# Refining a minibinder against an oomycete pantoate--beta-alanine ligase

An exposed β-strand edge poses two chemical problems: its backbone needs hydrogen-bond partners, and the greasy side chains around it need cover. This site on pantoate--beta-alanine ligase from Oomycota offers such an edge, flanked by hydrophobic helices and partly polar loops. The starting 64-residue minibinder paired its first strand with that edge and laid a helix alongside.

Target sequence: MQPLKKELNEGFNDVPEGQCRPGFFRGVATVVAKLFNIIAPTHAFFGQKDAVQCVVIKRLIEDLNFPIELHVLDTCREPNGLAMSTRNQYLSPEERDASAVVFAGLQHAANLFDTMKERTVPAHVLRAAIEQVYKQNPHVKSIQYISIASKDTMDELDQVVVGEGGVISVAVKVGNCRLIDNIVL

Starting binder: MIVKILLRLEDKNGNIKYAVVEIPEEEFTLEKAERIYREYAEAVANGEEIEELIAKSEFKIRPV

All structures and outcomes here were computed, not measured. Each variant was built on the best design so far, called the template, and compared with it.

Variant 1. Y40F+A45L changed the binder's helix, where Tyr40 had no steady target contact and Ala45 grazed target Thr86. The variant was predicted to outperform the starting design and became the template. Leu45 packed on target Met84 and Ser85, and binder Glu42 gained target Cys76. Phe40 made no steady contact, so leucine's longer reach was the likelier cause.

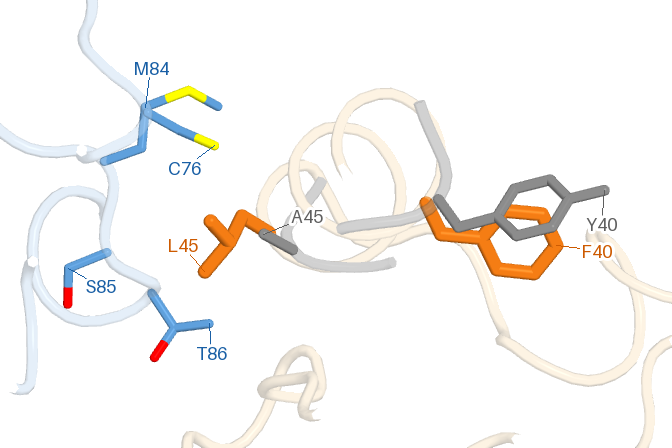
A45L and Y40F with target Cys76, Met84, Ser85 and Thr86; old side chains are gray, new ones orange and target residues blue. Each close-up shows one of several predicted models, with close polar atoms joined by dashes; a bond that most other predictions lack is treated as absent in the text.

Variant 2. G14D+A33L+E34H+V64H replaced binder residues lying, respectively, near target Thr86, on Phe45, on Phe45 and Leu73, and on Leu35 and Ile39. The predicted complex was much looser, and the template stayed. The packing partners persisted and Asp14 added a salt bridge to target Arg87, so the contacts left the loss unexplained.

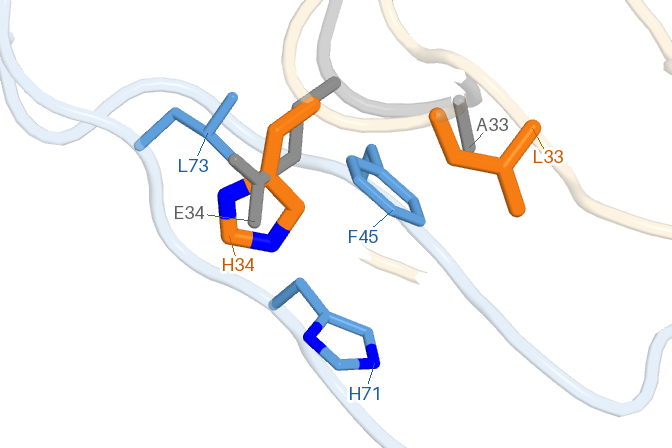
E34H and A33L with target Phe45, His71 and Leu73.

Variant 3. L6A+R8T+E42I+N46Y altered strand and helix. Leu6 had packed on target Leu35, Phe36, Pro41 and Ala44, while Arg8 bonded to target Asp50 and Gln53. Glu42 touched target Cys76, and Asn46 grazed Met84. The edits sharply reduced predicted binding and were dropped. Ala6 lost most of leucine's partners and Thr8 lost arginine's bonds, probably outweighing Tyr46's new hydrogen bond to target Glu78.

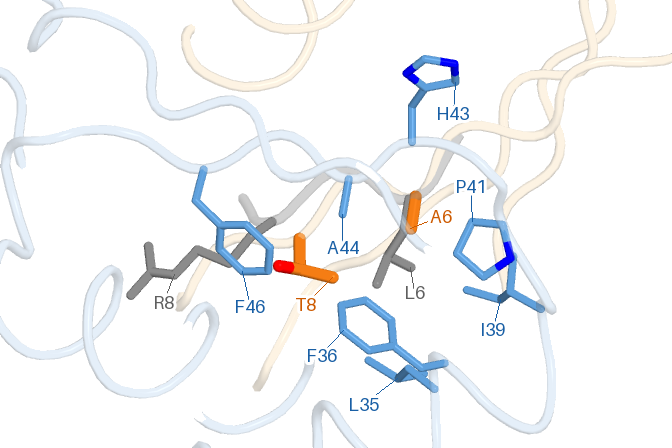
L6A and R8T with target Leu35, Phe36, Ile39, Pro41, His43, Ala44 and Phe46.

Variant 4. In N13D+E34Y+F40Y+L45G, Asn13 had grazed target Thr86, Glu34 lay on target Phe45 and Leu73, Phe40 had no steady partner, and Leu45 covered target Met84 and Ser85. Against the template, the prediction was weaker, so nothing was kept. Tyr34 held only Leu73, and Gly45, lacking a side chain, gave up the loop packing. Either loss could have contributed.

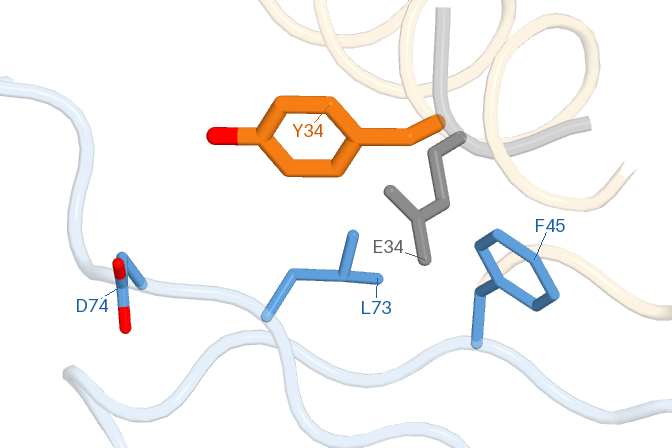
E34Y with target Phe45, Leu73 and Asp74.

Variant 5. K12S+F28K changed two binder loops, where Lys12 skimmed target Thr86 and Gln89 and Phe28 rested on target His43. Predicted affinity stayed put, as did the template. Lys28 lost His43, but binder Leu30 picked it up, perhaps compensating.

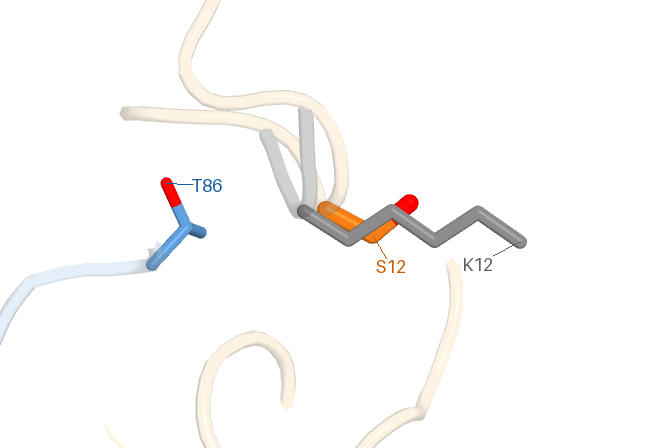
K12S with target Thr86.

Variant 6. R8K+E42D preserved both charges, replacing the arginine bonded to target Asp50 and Gln53 and the glutamate on target Cys76. The target was predicted to be held more weakly, and the pair was dropped. Lys8 kept all of arginine's partners, whereas the shorter Asp42 hardly reached Cys76, suggesting that length mattered at binder position 42.

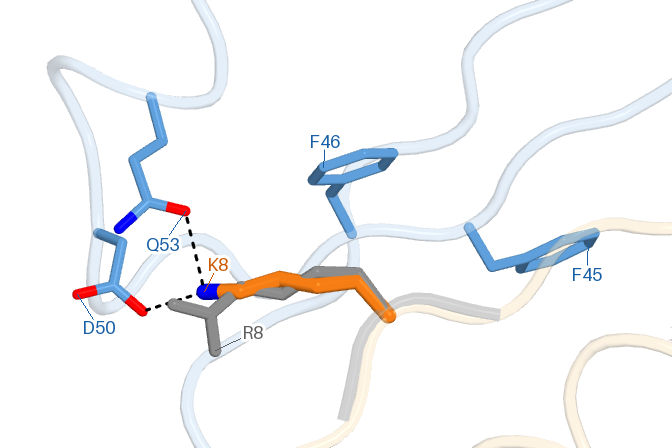
R8K with target Phe45, Phe46, Asp50 and Gln53.

Variant 7. I5F+E10R+N13H+E42D replaced Ile5, on target His43 and Phe45; Glu10, bonded to target Thr86 but near the like-charged Asp50; Asn13, skimming Thr86; and Glu42, on target Cys76. This binder fell far short of the template in the prediction and was discarded. Arg10 formed a salt bridge with Asp50 but lost Thr86, and Asp42 again withdrew from Cys76. Phe5 kept its partners, though its bulk may have fitted poorly.

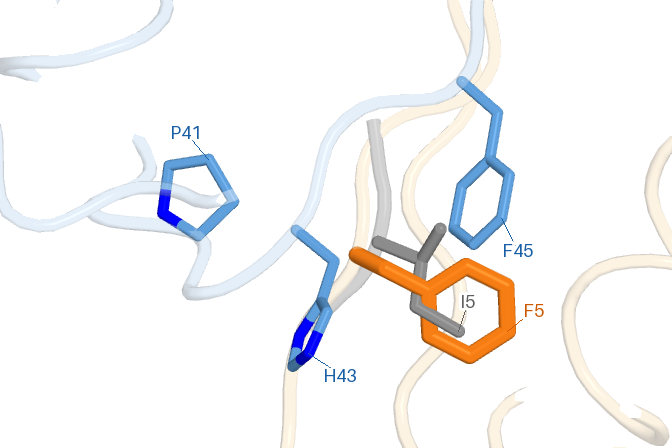
I5F with target Pro41, His43 and Phe45.

Variant 8. L6I+E10R+Y37F+L45I changed Leu6 in its hydrophobic pocket, Glu10 beside target Asp50, Leu45 on target Met84 and Ser85, and Tyr37, which covered target Phe45 and Leu73 and hydrogen-bonded to the Gly47 backbone. The modelled complex was much looser, leaving the template unchanged. Ile6 lost target Phe36, Ile45 lost Ser85, and Phe37 packed broadly but lacked the hydrogen bond. Arg10's salt bridge apparently could not offset these changes.

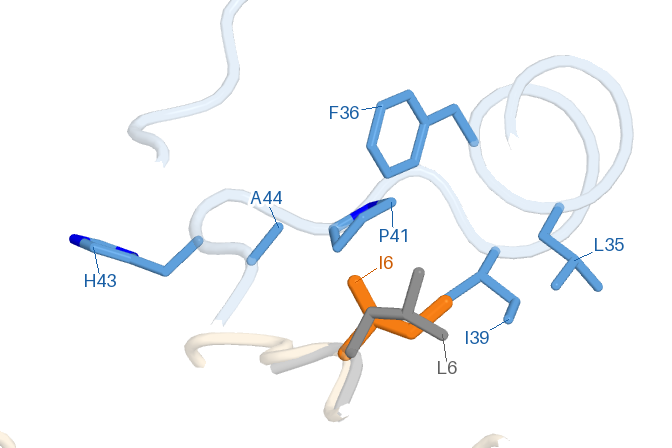
L6I with target Leu35, Phe36, Ile39, Pro41, His43 and Ala44.

Variant 9. R8L+L45V removed the arginine bonded to target Asp50 and Gln53 and shortened the leucine on target Met84 and Ser85. The edits reduced predicted binding and were not kept. Leu8 packed on target Val32 and Phe46 but could not make side-chain hydrogen bonds. Val45 still reached the loop, while binder Glu42 lost target Cys76. Lost polar bonding or a shifted helix might explain the decline.

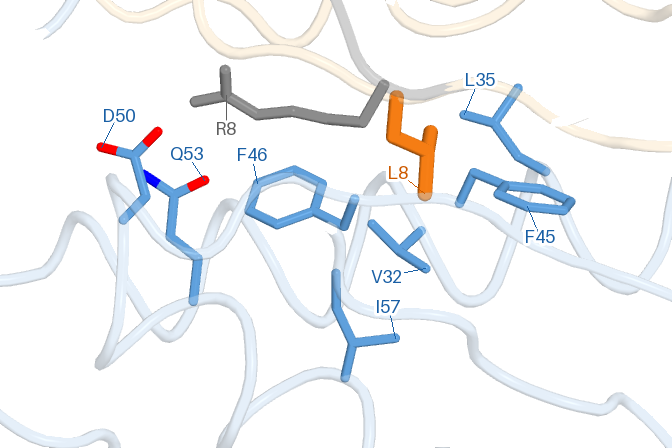
R8L with target Val32, Leu35, Phe45, Phe46, Asp50, Gln53 and Ile57.

Variant 10. In I5V+L7G+N46K+I61V, Ile5 had touched target His43 and Phe45, Leu7 lay on that same Phe45, Asn46 grazed target Met84, and Ile61 had no steady partner. The prediction was stronger, and this became the template. Val5 kept both partners, Gly7 barely met Phe45, Lys46 packed on Met84, and binder Tyr18 gained target Phe46. Smaller strand residues may have let the surfaces settle together, although no edit was tested alone.

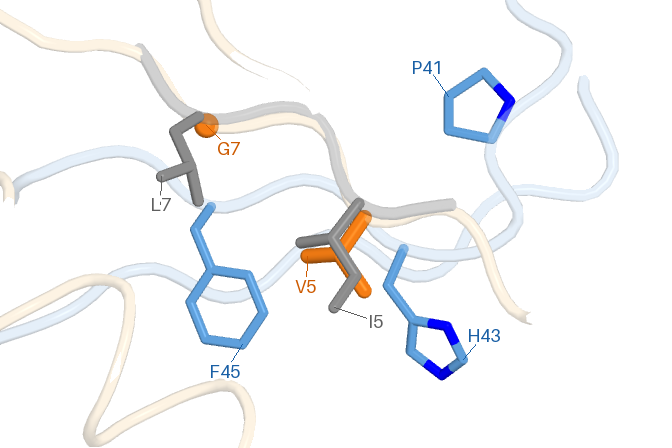
I5V and L7G with target Pro41, His43 and Phe45.

Variant 11. V3L+K4E+L6V+E10D ran along the pairing strand. Val3 and Glu10 made only glancing contacts, Lys4 hydrogen-bonded to the backbone of target Ile39, and Leu6 packed on target Phe36 and Pro41. Predicted affinity decreased steeply, and the template stood. Glu4 lost Ile39, plausibly because a carboxylate cannot donate a hydrogen bond to a backbone carbonyl. Val6 kept its partners but may have filled the pocket less well.

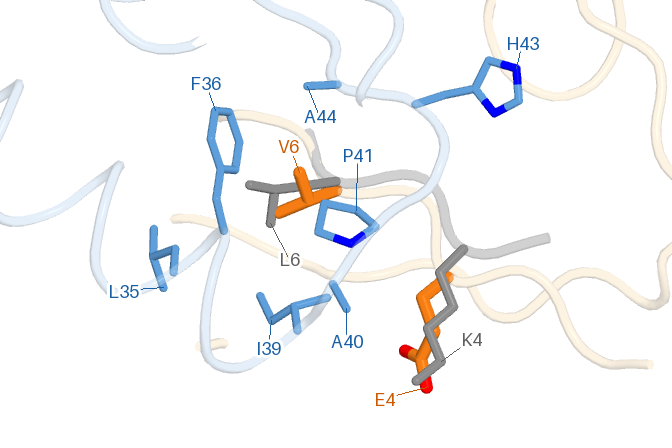
L6V and K4E with target Leu35, Phe36, Ile39, Ala40, Pro41, His43 and Ala44.

Variant 12. R8Q+E10V neutralized Arg8, partner of target Asp50 and Gln53, and Glu10, which grazed target Thr86. The target was predicted to be held about equally tightly, so the template remained. Gln8 kept the backbone pairing, the packing on target Phe46 and the bond to Gln53. The salt bridge thus seemed dispensable, at least alongside Val10, which made no steady contact.

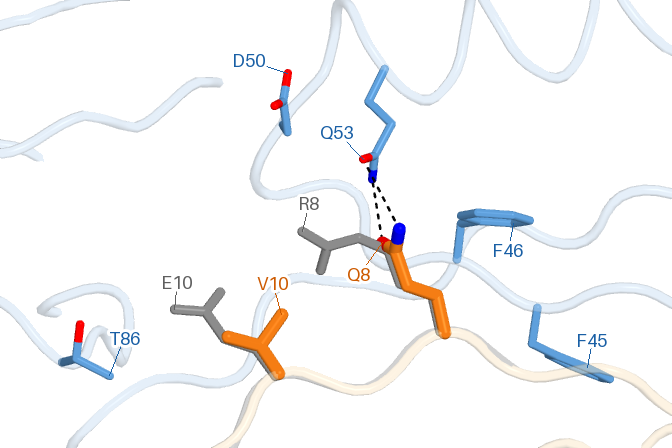
R8Q and E10V with target Phe45, Phe46, Asp50, Gln53 and Thr86.

Variant 13. R38E+K46E reversed two helix charges, at residues resting on target Leu73 and Met84, respectively. This binder was predicted to underperform the template badly and was set aside. Both glutamates scarcely touched those partners. Shorter chains probably gave less cover, and nearby target acids such as Asp74 may have repelled them.

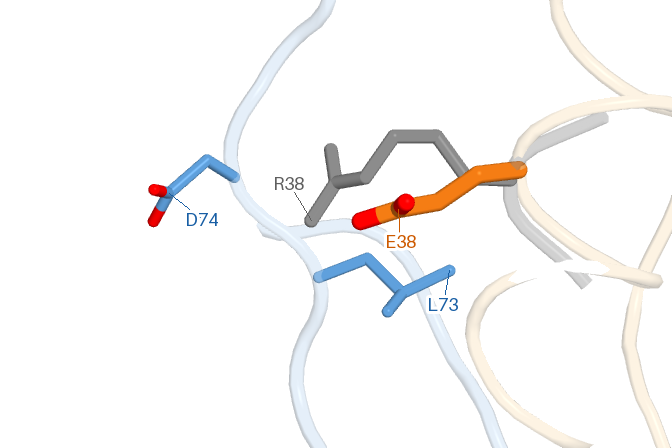
R38E with target Leu73 and Asp74.

Variant 14. A33H+Y37L changed two helix residues on target Phe45, with Tyr37 also covering target Leu73. The predicted complex was far looser, and neither edit was kept. His33 made no steady contact and Leu37 reached only Phe45, suggesting that a ring spanned this patch better.

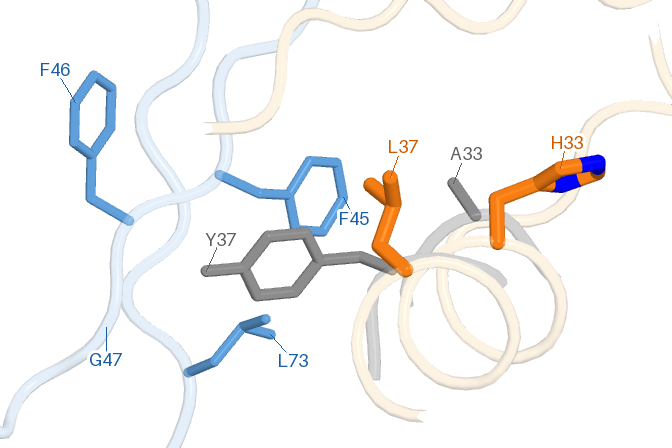
Y37L and A33H with target Phe45, Phe46, Gly47 and Leu73.

Variant 15. L6A+I16F+R38M+E42S replaced binder residues lying, respectively, on target Phe36 and Pro41, Phe24, Leu73, and Cys76. The edits greatly reduced predicted binding and were discarded. Met38 kept Leu73, but Ala6 lost Phe36, Phe16 traded Phe24 for target Gln53, and Ser42 barely reached Cys76. Thinner hydrophobic cover was the likely cost.

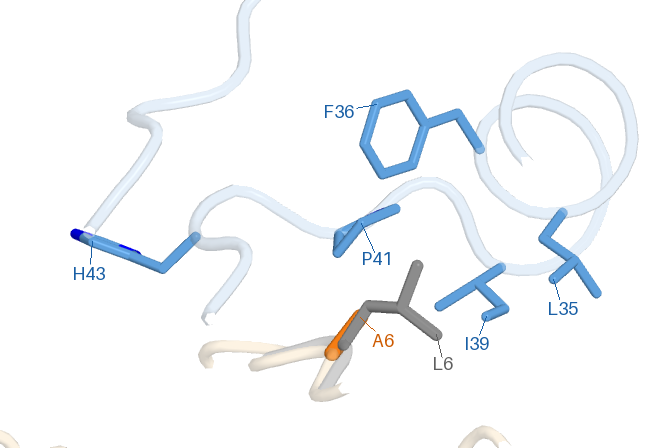
L6A with target Leu35, Phe36, Ile39, Pro41 and His43.

Variant 16. V5Q+Y37L changed the valine on target His43 and Phe45 and the tyrosine on target Phe45 and Leu73. The prediction was much weaker, and the template stayed. Both new residues touched only Phe45. As in variant 14, binder Lys4 also lost its bond to target Ile39, hinting that Y37L disturbed the wider fit.

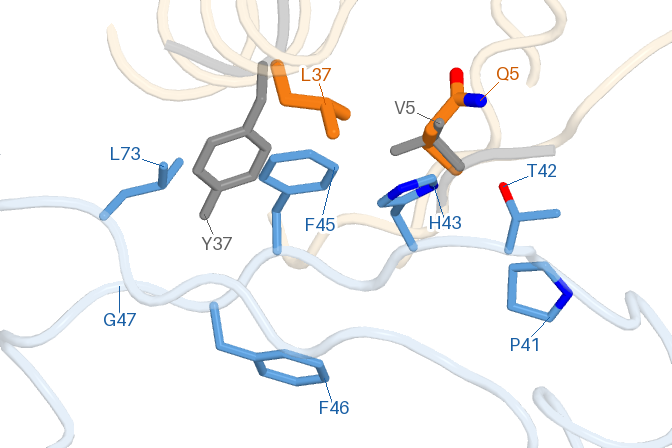
V5Q and Y37L with target Pro41, Thr42, His43, Phe45, Phe46, Gly47 and Leu73.

The best design was variant 10, carrying I5V+L7G+Y40F+A45L+N46K+I61V. It was predicted to bind far better than the start, with a confidently modelled interface.

Final binder: MIVKVLGRLEDKNGNIKYAVVEIPEEEFTLEKAERIYREFAEAVLKGEEIEELIAKSEFKVRPV

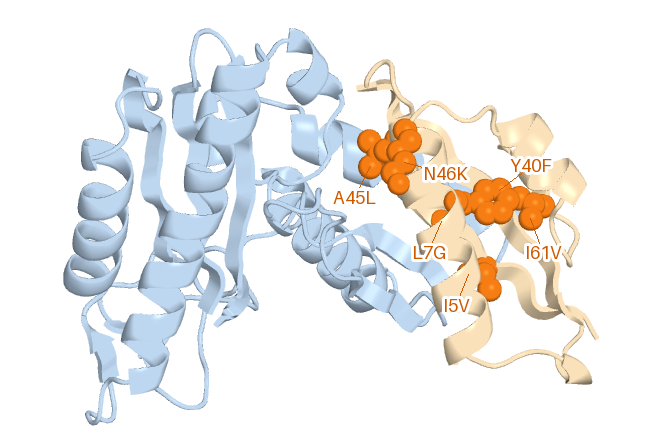
The whole final complex, with the target pale blue, the binder pale orange and side chains that differ from the start as orange spheres.

The predictions favor a binder strand whose residues 4, 6 and 8 pair with the backbone of target Thr42, His43 and Phe45. Along that strand, they favor a hydrogen-bond donor such as Lys4, a compact Val5 with Gly7, and Leu6 against target Phe36 and Pro41. Binder position 8 suits a long polar residue reaching target Gln53, not necessarily a charged one. On the second strand, Ile16, Tyr18 and Val20 supply hydrophobic cover.

On the helix, the predictions favor a small Ala33 and an aromatic Tyr37 over target Phe45, with long side chains beyond: Arg38 on target Leu73, Glu42 on target Cys76, and Leu45 and Lys46 on target Met84. They disfavor smaller or β-branched residues at binder positions 6, 42 and 45, leucine at 37, and acids at 4, 38 and 46, and added salt bridges never rescued a variant. Because edits always came in groups, these single-position preferences remain inferences.